# Changing an antibody Fv against the ribonuclease P protein component

The target was the ribonuclease P protein component from the Patescibacteria group: MFAKSNRLKKTVDFRNVSRKGMSFSGEFVQIRFLPNDHDSCRFGFVAGLKVSKKAVVRNKIRRRLSETVKLLTPLINKNFDILIFAKTKIAGKNQKEIAKDVENIFKKAGIYNS

The starting Fv, with its heavy chain (HC) and light chain (LC) each numbered sequentially, was: VH: QVQLQESGPGLVKPSETLSLTCTVSGFSVSDFLWHWVRQAPGKGLEWLGVINGEGETYYNTPFTSRLTISVDTSKNQFSLKLSSVTAADTAVYYCARLYNMVLDHWGQGTLVTVSS VL: EIVLTQSPDFQSVTPKEKVTITCRASQSVSSYLHWYQQKPDQSPKLLIKHATTLESGIPSRFSGSGSGTDFTLTINSLEAEDAATYYCQQSPSFISTFGQGTKLEIK

Backbone model:
């Protein structure tokens, strides 16, 4: 779980990223991201019904995404609000496979400083 | 290896629309953010805008009313249109790839002259 | 809007000398400041990324330093082929800004 200051929680902030952000797709995830005025990056994690109709599975996927991104946070540009969406191909993937996809997306999107 | 090539008319009349295309090889245009940058003769680099593979854009503030950047994933290209041009729009126009927060690949540039 | 101001605009330089160019940002850009070299009739080439990291294939005589608002590009022993215009640029995520350029010429 992320610290409170790294969580994208307000409805207006989700709407701003959804409306004004830019998308970038990887193999297992898609991101939308938007510059913010804060001292840190803030994250939201989404697993929709297309990924699984079972809530238990969707919650497990969101948890794995959150844990994966937390490990990458020290190298992420701290001025972005980021929504991370699970794609259907994420089913059955372990944390290492997901981390590789997320890291590559962040580098290609220009928000990851390695 | 990523390669970028600008193409389009080298001469455009005032008040008309400047139109350029960047052809990408080596990678999919869908996989990166793509930039247009220009340089007037004897002047510095001026950033114009950025596009992703989904067609979403951001433009430099002075150009928001005149600039359109678009992407064609089937041709692996992205394009620039600048309307209502004047002599001040005479410049070398570059396309560039963003990777890992930097513009690491640039096209050769193409000169566009705005003249009657 | 972030403005990047380079200094000097122009400098005549002698081979083997140490050359320093600066870039000042109107607001903090953390370490998201990059340096490009542009030779006459060529496209820009990346030299330094993230303030201090040398791009692959760039000679070690080039180095970068700084964070926040004040950044420096250093050429420790100038060579004749280093005659070019140098630009700083803040991170190009969505929005990007270039400095006005610093032209180095050989005396």
């Amino acid at each position: 779980m992320f610290a409170k200051s790294n969580r994208l929680k307000k409805t207006v902030d989700f709407r701003n990223v959804s409306r004004k952000g830019m998308s970038f797709s990887g193999e297992f995830v898609q991101i939308r991201f938007l510059p913010n005025d804060h001292d840190s990056c803030r994250f939201g994690f989404v697993a929709g019904l297309k990924v699984s109709k079972k809530a238990v599975v969707r919650n497990k996927i969101r948890r794995r995404l959150s844990e994966t991104v937390k490990l990458l946070t020290p190298l992420i540009n701290k001025n972005f609000d980021i929504l991370i969406f699970a794609k259907t191909k994420i089913a059955g993937k372990n944390q290492k496979e997901i981390a590789k996809d997320v890291e590559n997306i962040f580098k290609k999107a220009g928000i990851y400083n390695s | 290896q990523v390669q970028l090539q600008e193409s389009g008319p080298g001469l455009v009349k005032p008040s008309e629309t400047l139109s350029l295309t960047c052809t990408v090889s080596g990678f999919s245009v869908s996989d990166f953010l793509w930039h247009w940058v220009r340089q007037a003769p004897g002047k510095g680099l001026e950033w114009l805008g950025v596009i992703n593979g989904e067609g979403e854009t951001y433009y430099n503030t002075p150009f928001t009313s005149r600039l359109t950047i678009s992407v064609d994933t089937s041709k692996n290209q992205f394009s620039l249109k600048l309307s209502s041009v004047t002599a001040a729009d005479t410049a070398v126009y570059y396309c560039a790839r963003l990777y890992n927060m930097v513009l690491d690949h640039w096209g050769q540039g193409t000169l566009v002259t705005v003249s009657s | 809007e972030i403005v990047l101001t380079q200094s000097p605009d122009f400098q005549s330089v002698t081979p083997k000398e140490k050359v320093t160019i600066t870039c000042r940002a109107s607001q903090s850009v953390s370490s998201y400041l990059h340096w490009y070299q542009q030779k006459p009739d060529q496209s820009p080439k990346l030299l330094i990324k993230h303030a201090t990291t040398l791009e692959s294939g760039i000679p070690s005589r080039f180095s970068g330093s700084g964070s926040g608002t004040d950044f420096t590009l250093t050429i420790n022993s100038l060579e004749a082929e280093d005659a070019a215009t140098y630009y700083c640029q803040q991170s190009p995520s969505f929005i990007s800004t270039f400095g006005q350029g610093t032209k180095l010429e050989i005396k």

All structures and binding outcomes here came from computation, and nothing was measured.

## HC CDR2 and the target strand

The first variant was HC N52Y. The asparagine lay against target M22 and hydrogen-bonded to the backbone of target S23. When this change was introduced into the starting design, predicted binding was greatly weakened. No reliable pose emerged, so there were no new contacts to inspect. Tyrosine was probably too large for a place where a short amide met the target strand.

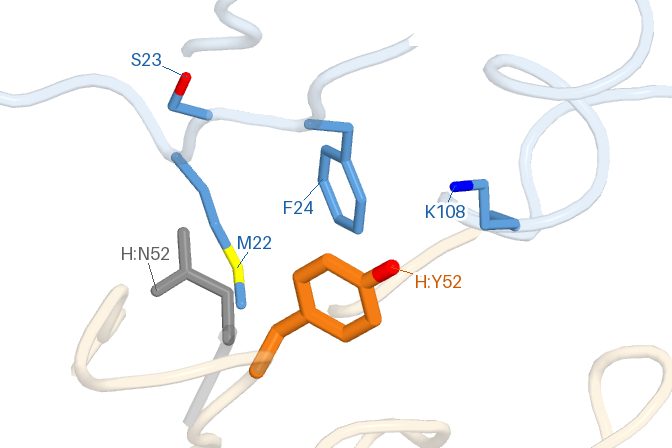
HC N52Y, with the old side chain in gray, the new one in orange and target M22, S23, F24 and K108 in blue. Dashes in these pictures mark polar contacts in a single prediction; the text counts only contacts that most of the models share.

## Around target K108 and M22

The next variant combined HC F32Y in CDR1 with LC H50G in CDR2. The phenylalanine had rested on target K108, and the histidine had hydrogen-bonded to target N113. In the prediction, this variant seemed to bind more strongly than the start, and it became the current lead. HC Y32 stayed on K108, LC G50 had no lasting contact, and LC S93 gained a hydrogen bond to the backbone of target A109. That bond may have helped, but neither change could be credited alone.

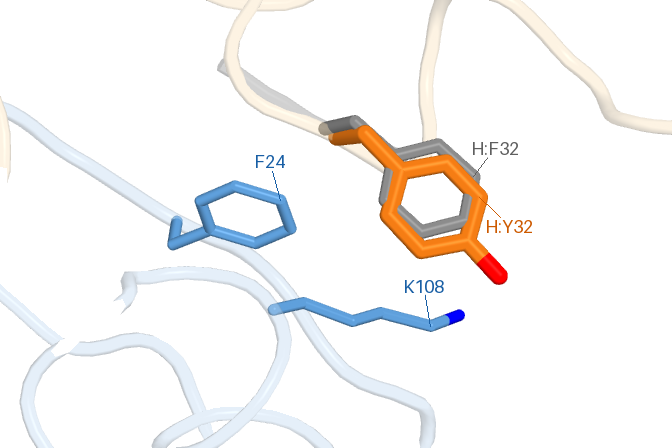
HC F32Y beside target F24 and K108.

LC S93E replaced that CDR3 serine, which touched target F80 as well as bonding to A109. The expected effect on affinity was detrimental. The glutamate contacted target K78, F80 and G110 and formed a salt bridge with K78, which LC S91 now also touched. The A109 bond was gone, however, and the new ion pair perhaps could not repay that loss and the cost of desolvating a charge.

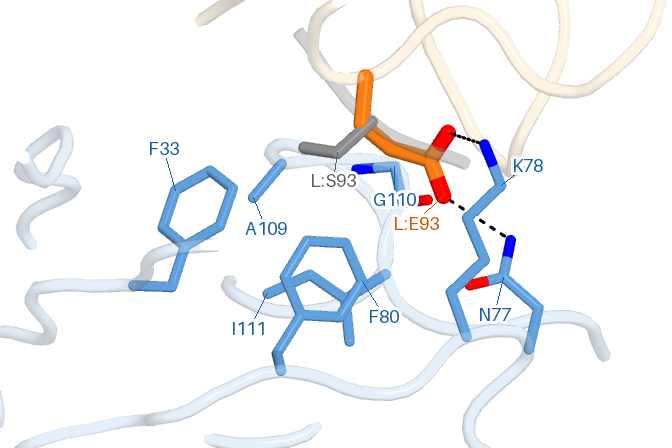
LC S93E among target F33, N77, K78, F80, A109, G110 and I111.

HC V50I enlarged a CDR2 valine that only grazed target M22. Weaker binding was computed for this variant. Isoleucine did settle against M22, and HC E56 gained a hydrogen bond to target S23. But HC Y58 lost its contact with M22 and its bond to the target K20 backbone, and LC S93 lost its bond to target A109. The extra bulk apparently came at the expense of other contacts.

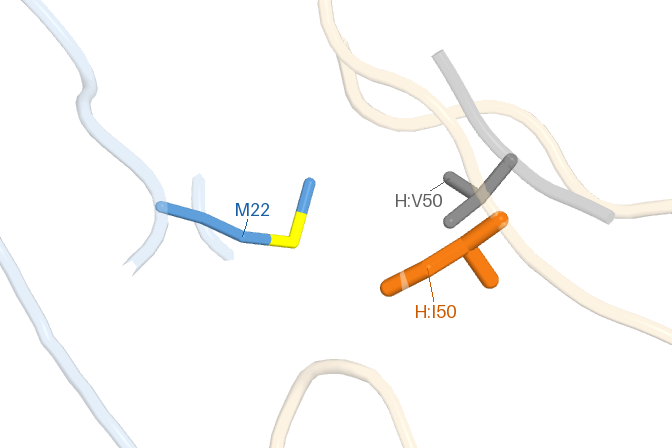
HC V50I beside target M22.

HC D31L and LC Y32N changed both CDR1 loops. The aspartate had formed a salt bridge with target K108, while the tyrosine had touched target N77 and bonded to the K78 backbone. Judged against the current lead, the pair diminished predicted binding. In a shifted pose, HC L31 touched K108 and made a backbone bond with target G110, while LC N32 just brushed target N36. HC CDR2 gained contacts, but HC Y32, L33 and Y99 lost theirs with target K108, A109 and K107, respectively. The missing charge, the missing ring or both could have been responsible.

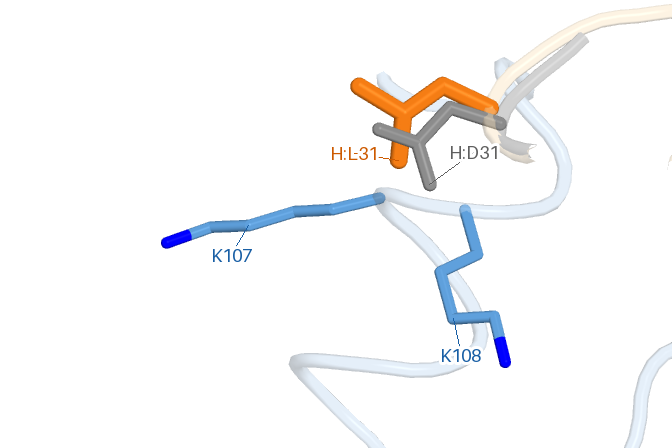
HC D31L near target K107 and K108, with the old binder laid onto the new pose.

HC Y99D replaced a CDR3 tyrosine that lay across target K107 and K108. This variant gave a large predicted affinity loss. Aspartate hardly reached either lysine, and HC N100 lost a hydrogen bond to target S114. Lysine has a long hydrocarbon stem, and covering it with a ring probably mattered more here than offering an opposite charge.

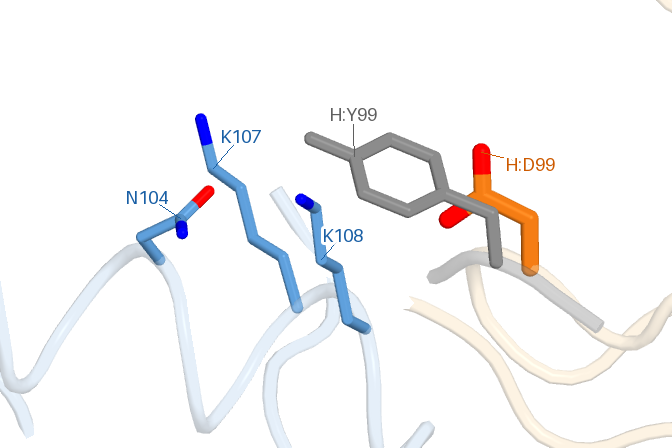
HC Y99D near target N104, K107 and K108.

HC L33Y in CDR1 came with LC F94T in CDR3. The leucine had contacted target F24 and A109, and the phenylalanine target M22, F33 and P35. When both changes entered the current lead, modelled binding was weakened. The pose moved, with HC Y33 meeting target M22 and F24 and bonding to the S23 backbone, and LC T94 touching target K20. HC CDR3 gained contacts, but HC N52 and E56 lost their bonds to the S23 backbone. Tyrosine may have displaced them, and threonine likely covered the hydrophobic patch poorly, though the effects were not separated.

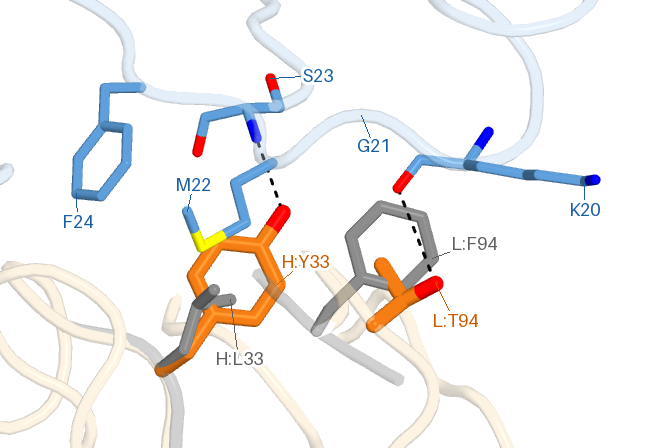
HC L33Y and LC F94T with target K20 through F24, the old binder laid onto the new pose.

HC Y32I put a branched aliphatic residue in place of the ring resting on target K108. This variant seemed, by prediction, to bind more strongly, and it became the current lead. The pose shifted, and HC I32 formed a backbone-to-backbone hydrogen bond with K108. HC V50 reached target M22, while HC E54 met target F24 and bonded to the S25 backbone. HC L33 left target A109, and HC Y99 left K107 and K108. Removing the ring plausibly let the HC sit more snugly along the target strand.

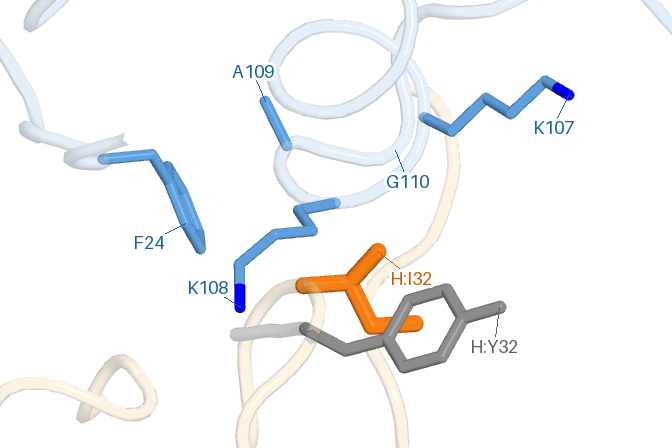
HC Y32I with target F24 and K107 through G110, the old binder laid onto the new pose.

## The LC loops, HC CDR1 and HC CDR2

LC P92A changed a CDR3 proline that made only glancing contact with target P35. Tighter binding was computed, and this variant became the current lead. Alanine touched P35 just as lightly, and LC Y32 lost a contact with target N36, so the contacts did not explain the gain. A less constrained loop was one possibility.

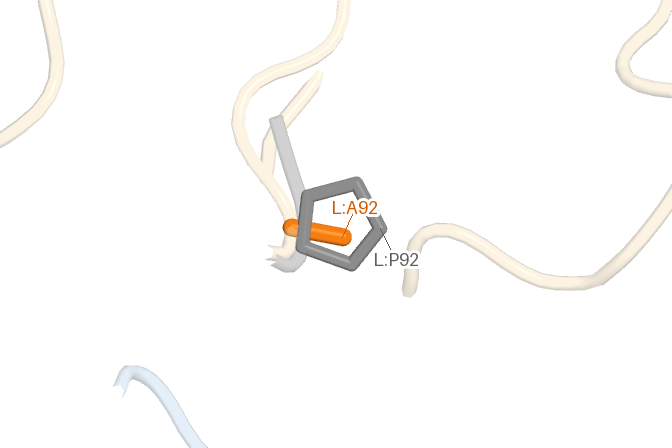
LC P92A, with no target residue close enough to be drawn.

HC Y58K was paired with LC G50H. The tyrosine had lain along target K20, G21 and M22, hydrogen-bonding to target R32 and the backbone of R19, K20 and G21. The glycine had no consistent partner. Judged against the current lead, the pair made essentially no difference to predicted binding and was not kept. HC K58 still touched K20 and M22 and bonded to G21, but brought a like charge near R32. LC H50 reached target K78. The changes could have been neutral individually or have cancelled out.

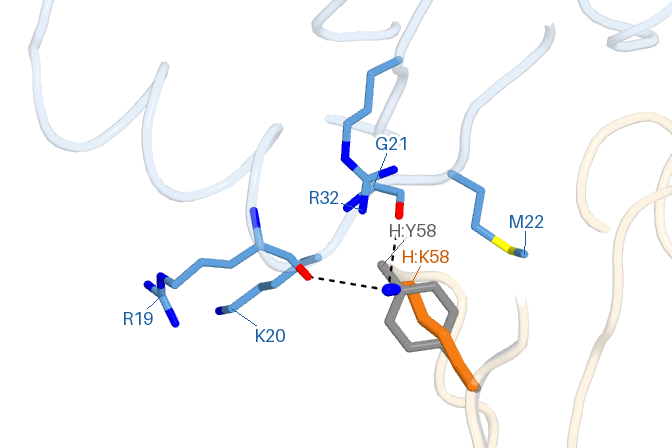
HC Y58K with target R19, K20, G21, M22 and R32.

HC I32Y restored tyrosine where isoleucine had its backbone bond with target K108. The variant showed a large loss of predicted affinity. That bond vanished as the pose shifted and the ring returned to K108. HC L33 regained target A109 and HC Y99 regained K107 and K108, but HC L33 and V50 left target M22, and HC E54 left F24. This reversal supported the idea that the seating along the strand was worth more than those helix contacts.

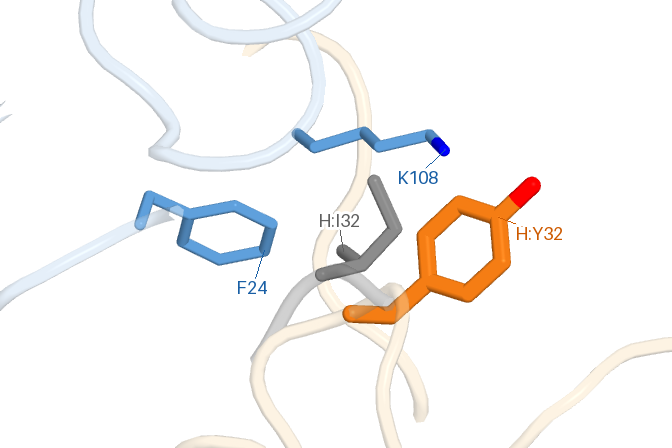
HC I32Y near target F24 and K108, with the old binder laid onto the new pose.

HC Y58K was then tried alone, again replacing the ring that engaged target R19 through M22 and R32. When it was introduced into the current lead, predicted binding was left essentially unchanged, and the tyrosine stayed. Lysine bonded to the target R19 and G21 backbone and lay against K20 and M22. Its long stem and amine apparently did enough of the tyrosine's job, despite the nearby positive charge of R32.

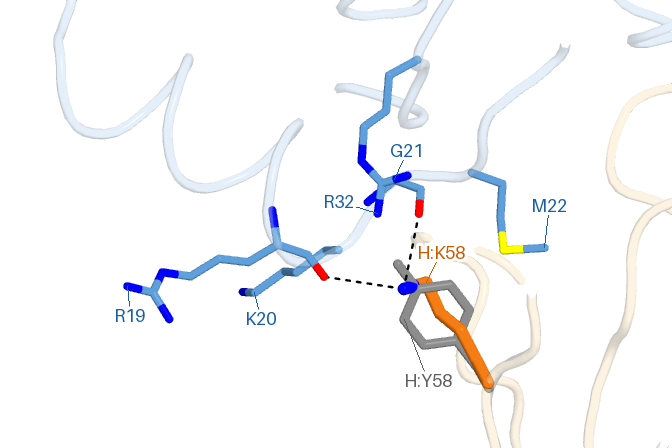
HC Y58K beside target R19 through M22 and R32.

LC S91L replaced a CDR3 serine that scarcely reached target P35. In the model, the variant seemed to bind about as strongly as the current lead, and it was not carried forward. Leucine also only skimmed P35, suggesting that its added hydrophobic surface found little to cover.

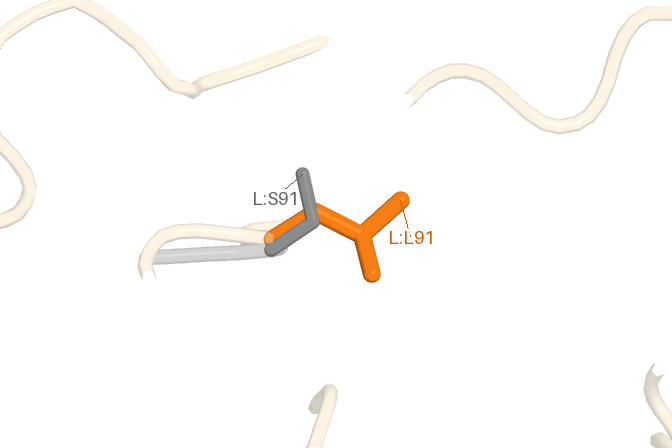
LC S91L, with no target residue near enough to be shown.

HC I32V and HC N52D came together. The isoleucine had its backbone bond with target K108, while the asparagine touched target M22 and F24 and bonded to the S23 backbone. The predicted effect on affinity was strongly detrimental, and no dependable pose was found. Aspartate lacks asparagine's side-chain hydrogen-bond donor and would put a charge beside hydrophobic residues. Together with HC N52Y, this cast suspicion on position 52, although the valine could also have contributed.

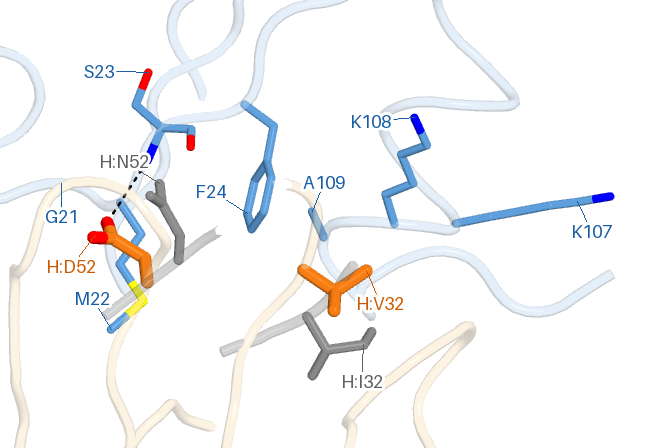
HC N52D and HC I32V with target G21 through F24 and K107 through A109.

LC G50H on its own returned the original histidine to a position with no stable target contact. Computed binding was about the same, and the glycine was retained. Histidine touched target K78 with no evident benefit. Both halves of the earlier pairing with HC Y58K therefore looked neutral. Because the pose had since moved, this did not settle what LC H50G had first contributed.

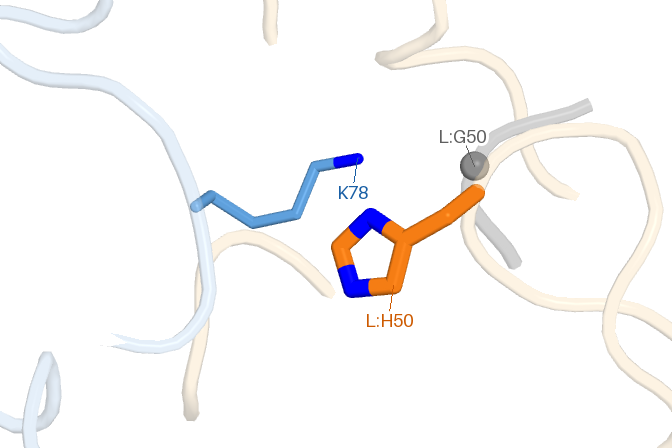
LC G50H beside target K78.

HC D31P replaced the CDR1 aspartate that now simply leaned on target K108. Judged against the current lead, it greatly diminished predicted binding. Proline still touched K108, while HC E54 lost its contact with target F24. That seemed too little to explain such a drop, and proline may have strained the loop next to the backbone bond of HC I32.

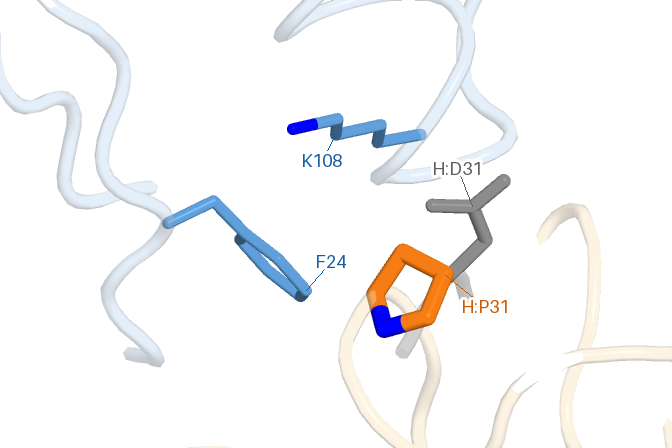
HC D31P near target F24 and K108.

## The whole interface

The best design was the lead established by LC P92A. It differed from the start by HC F32I, LC H50G and LC P92A, had a confidently modelled interface, and was predicted to bind far better.

Its sequence was: VH: QVQLQESGPGLVKPSETLSLTCTVSGFSVSDILWHWVRQAPGKGLEWLGVINGEGETYYNTPFTSRLTISVDTSKNQFSLKLSSVTAADTAVYYCARLYNMVLDHWGQGTLVTVSS VL: EIVLTQSPDFQSVTPKEKVTITCRASQSVSSYLHWYQQKPDQSPKLLIKGATTLESGIPSRFSGSGSGTDFTLTINSLEAEDAATYYCQQSASFISTFGQGTKLEIK

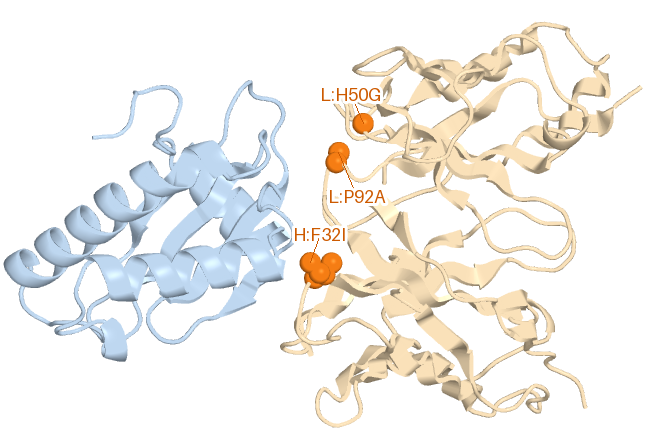
The final complex, with the target in pale blue, the binder in pale orange and the side chains that differ from the start as orange spheres.

The predictions favored a binder that covered target M22 and F24 while hydrogen-bonding to the neighboring backbone. Modest aliphatic side chains at HC L33 and V50 supplied cover, and polar HC N52, E54 and E56 bonded to target S23 or S25, with E56 also forming a salt bridge to target R32. HC position 58 accepted tyrosine or lysine, both able to reach the backbone around target G21. Large side chains at LC F94, LC Y32 and HC M101 surrounded target P35. At target K108, isoleucine was preferred over tyrosine at HC 32, and in LC CDR3 alanine was preferred over proline at 92. LC 50 and 91 tolerated the single changes tried.

The predictions disfavored tyrosine at HC 52, isoleucine at HC 50, proline at HC 31, and acids at HC 99 or LC 93, even with target lysines close by. Paired changes also argued, less directly, for keeping HC D31, L33 and N52 and the aromatic rings at LC 32 and 94.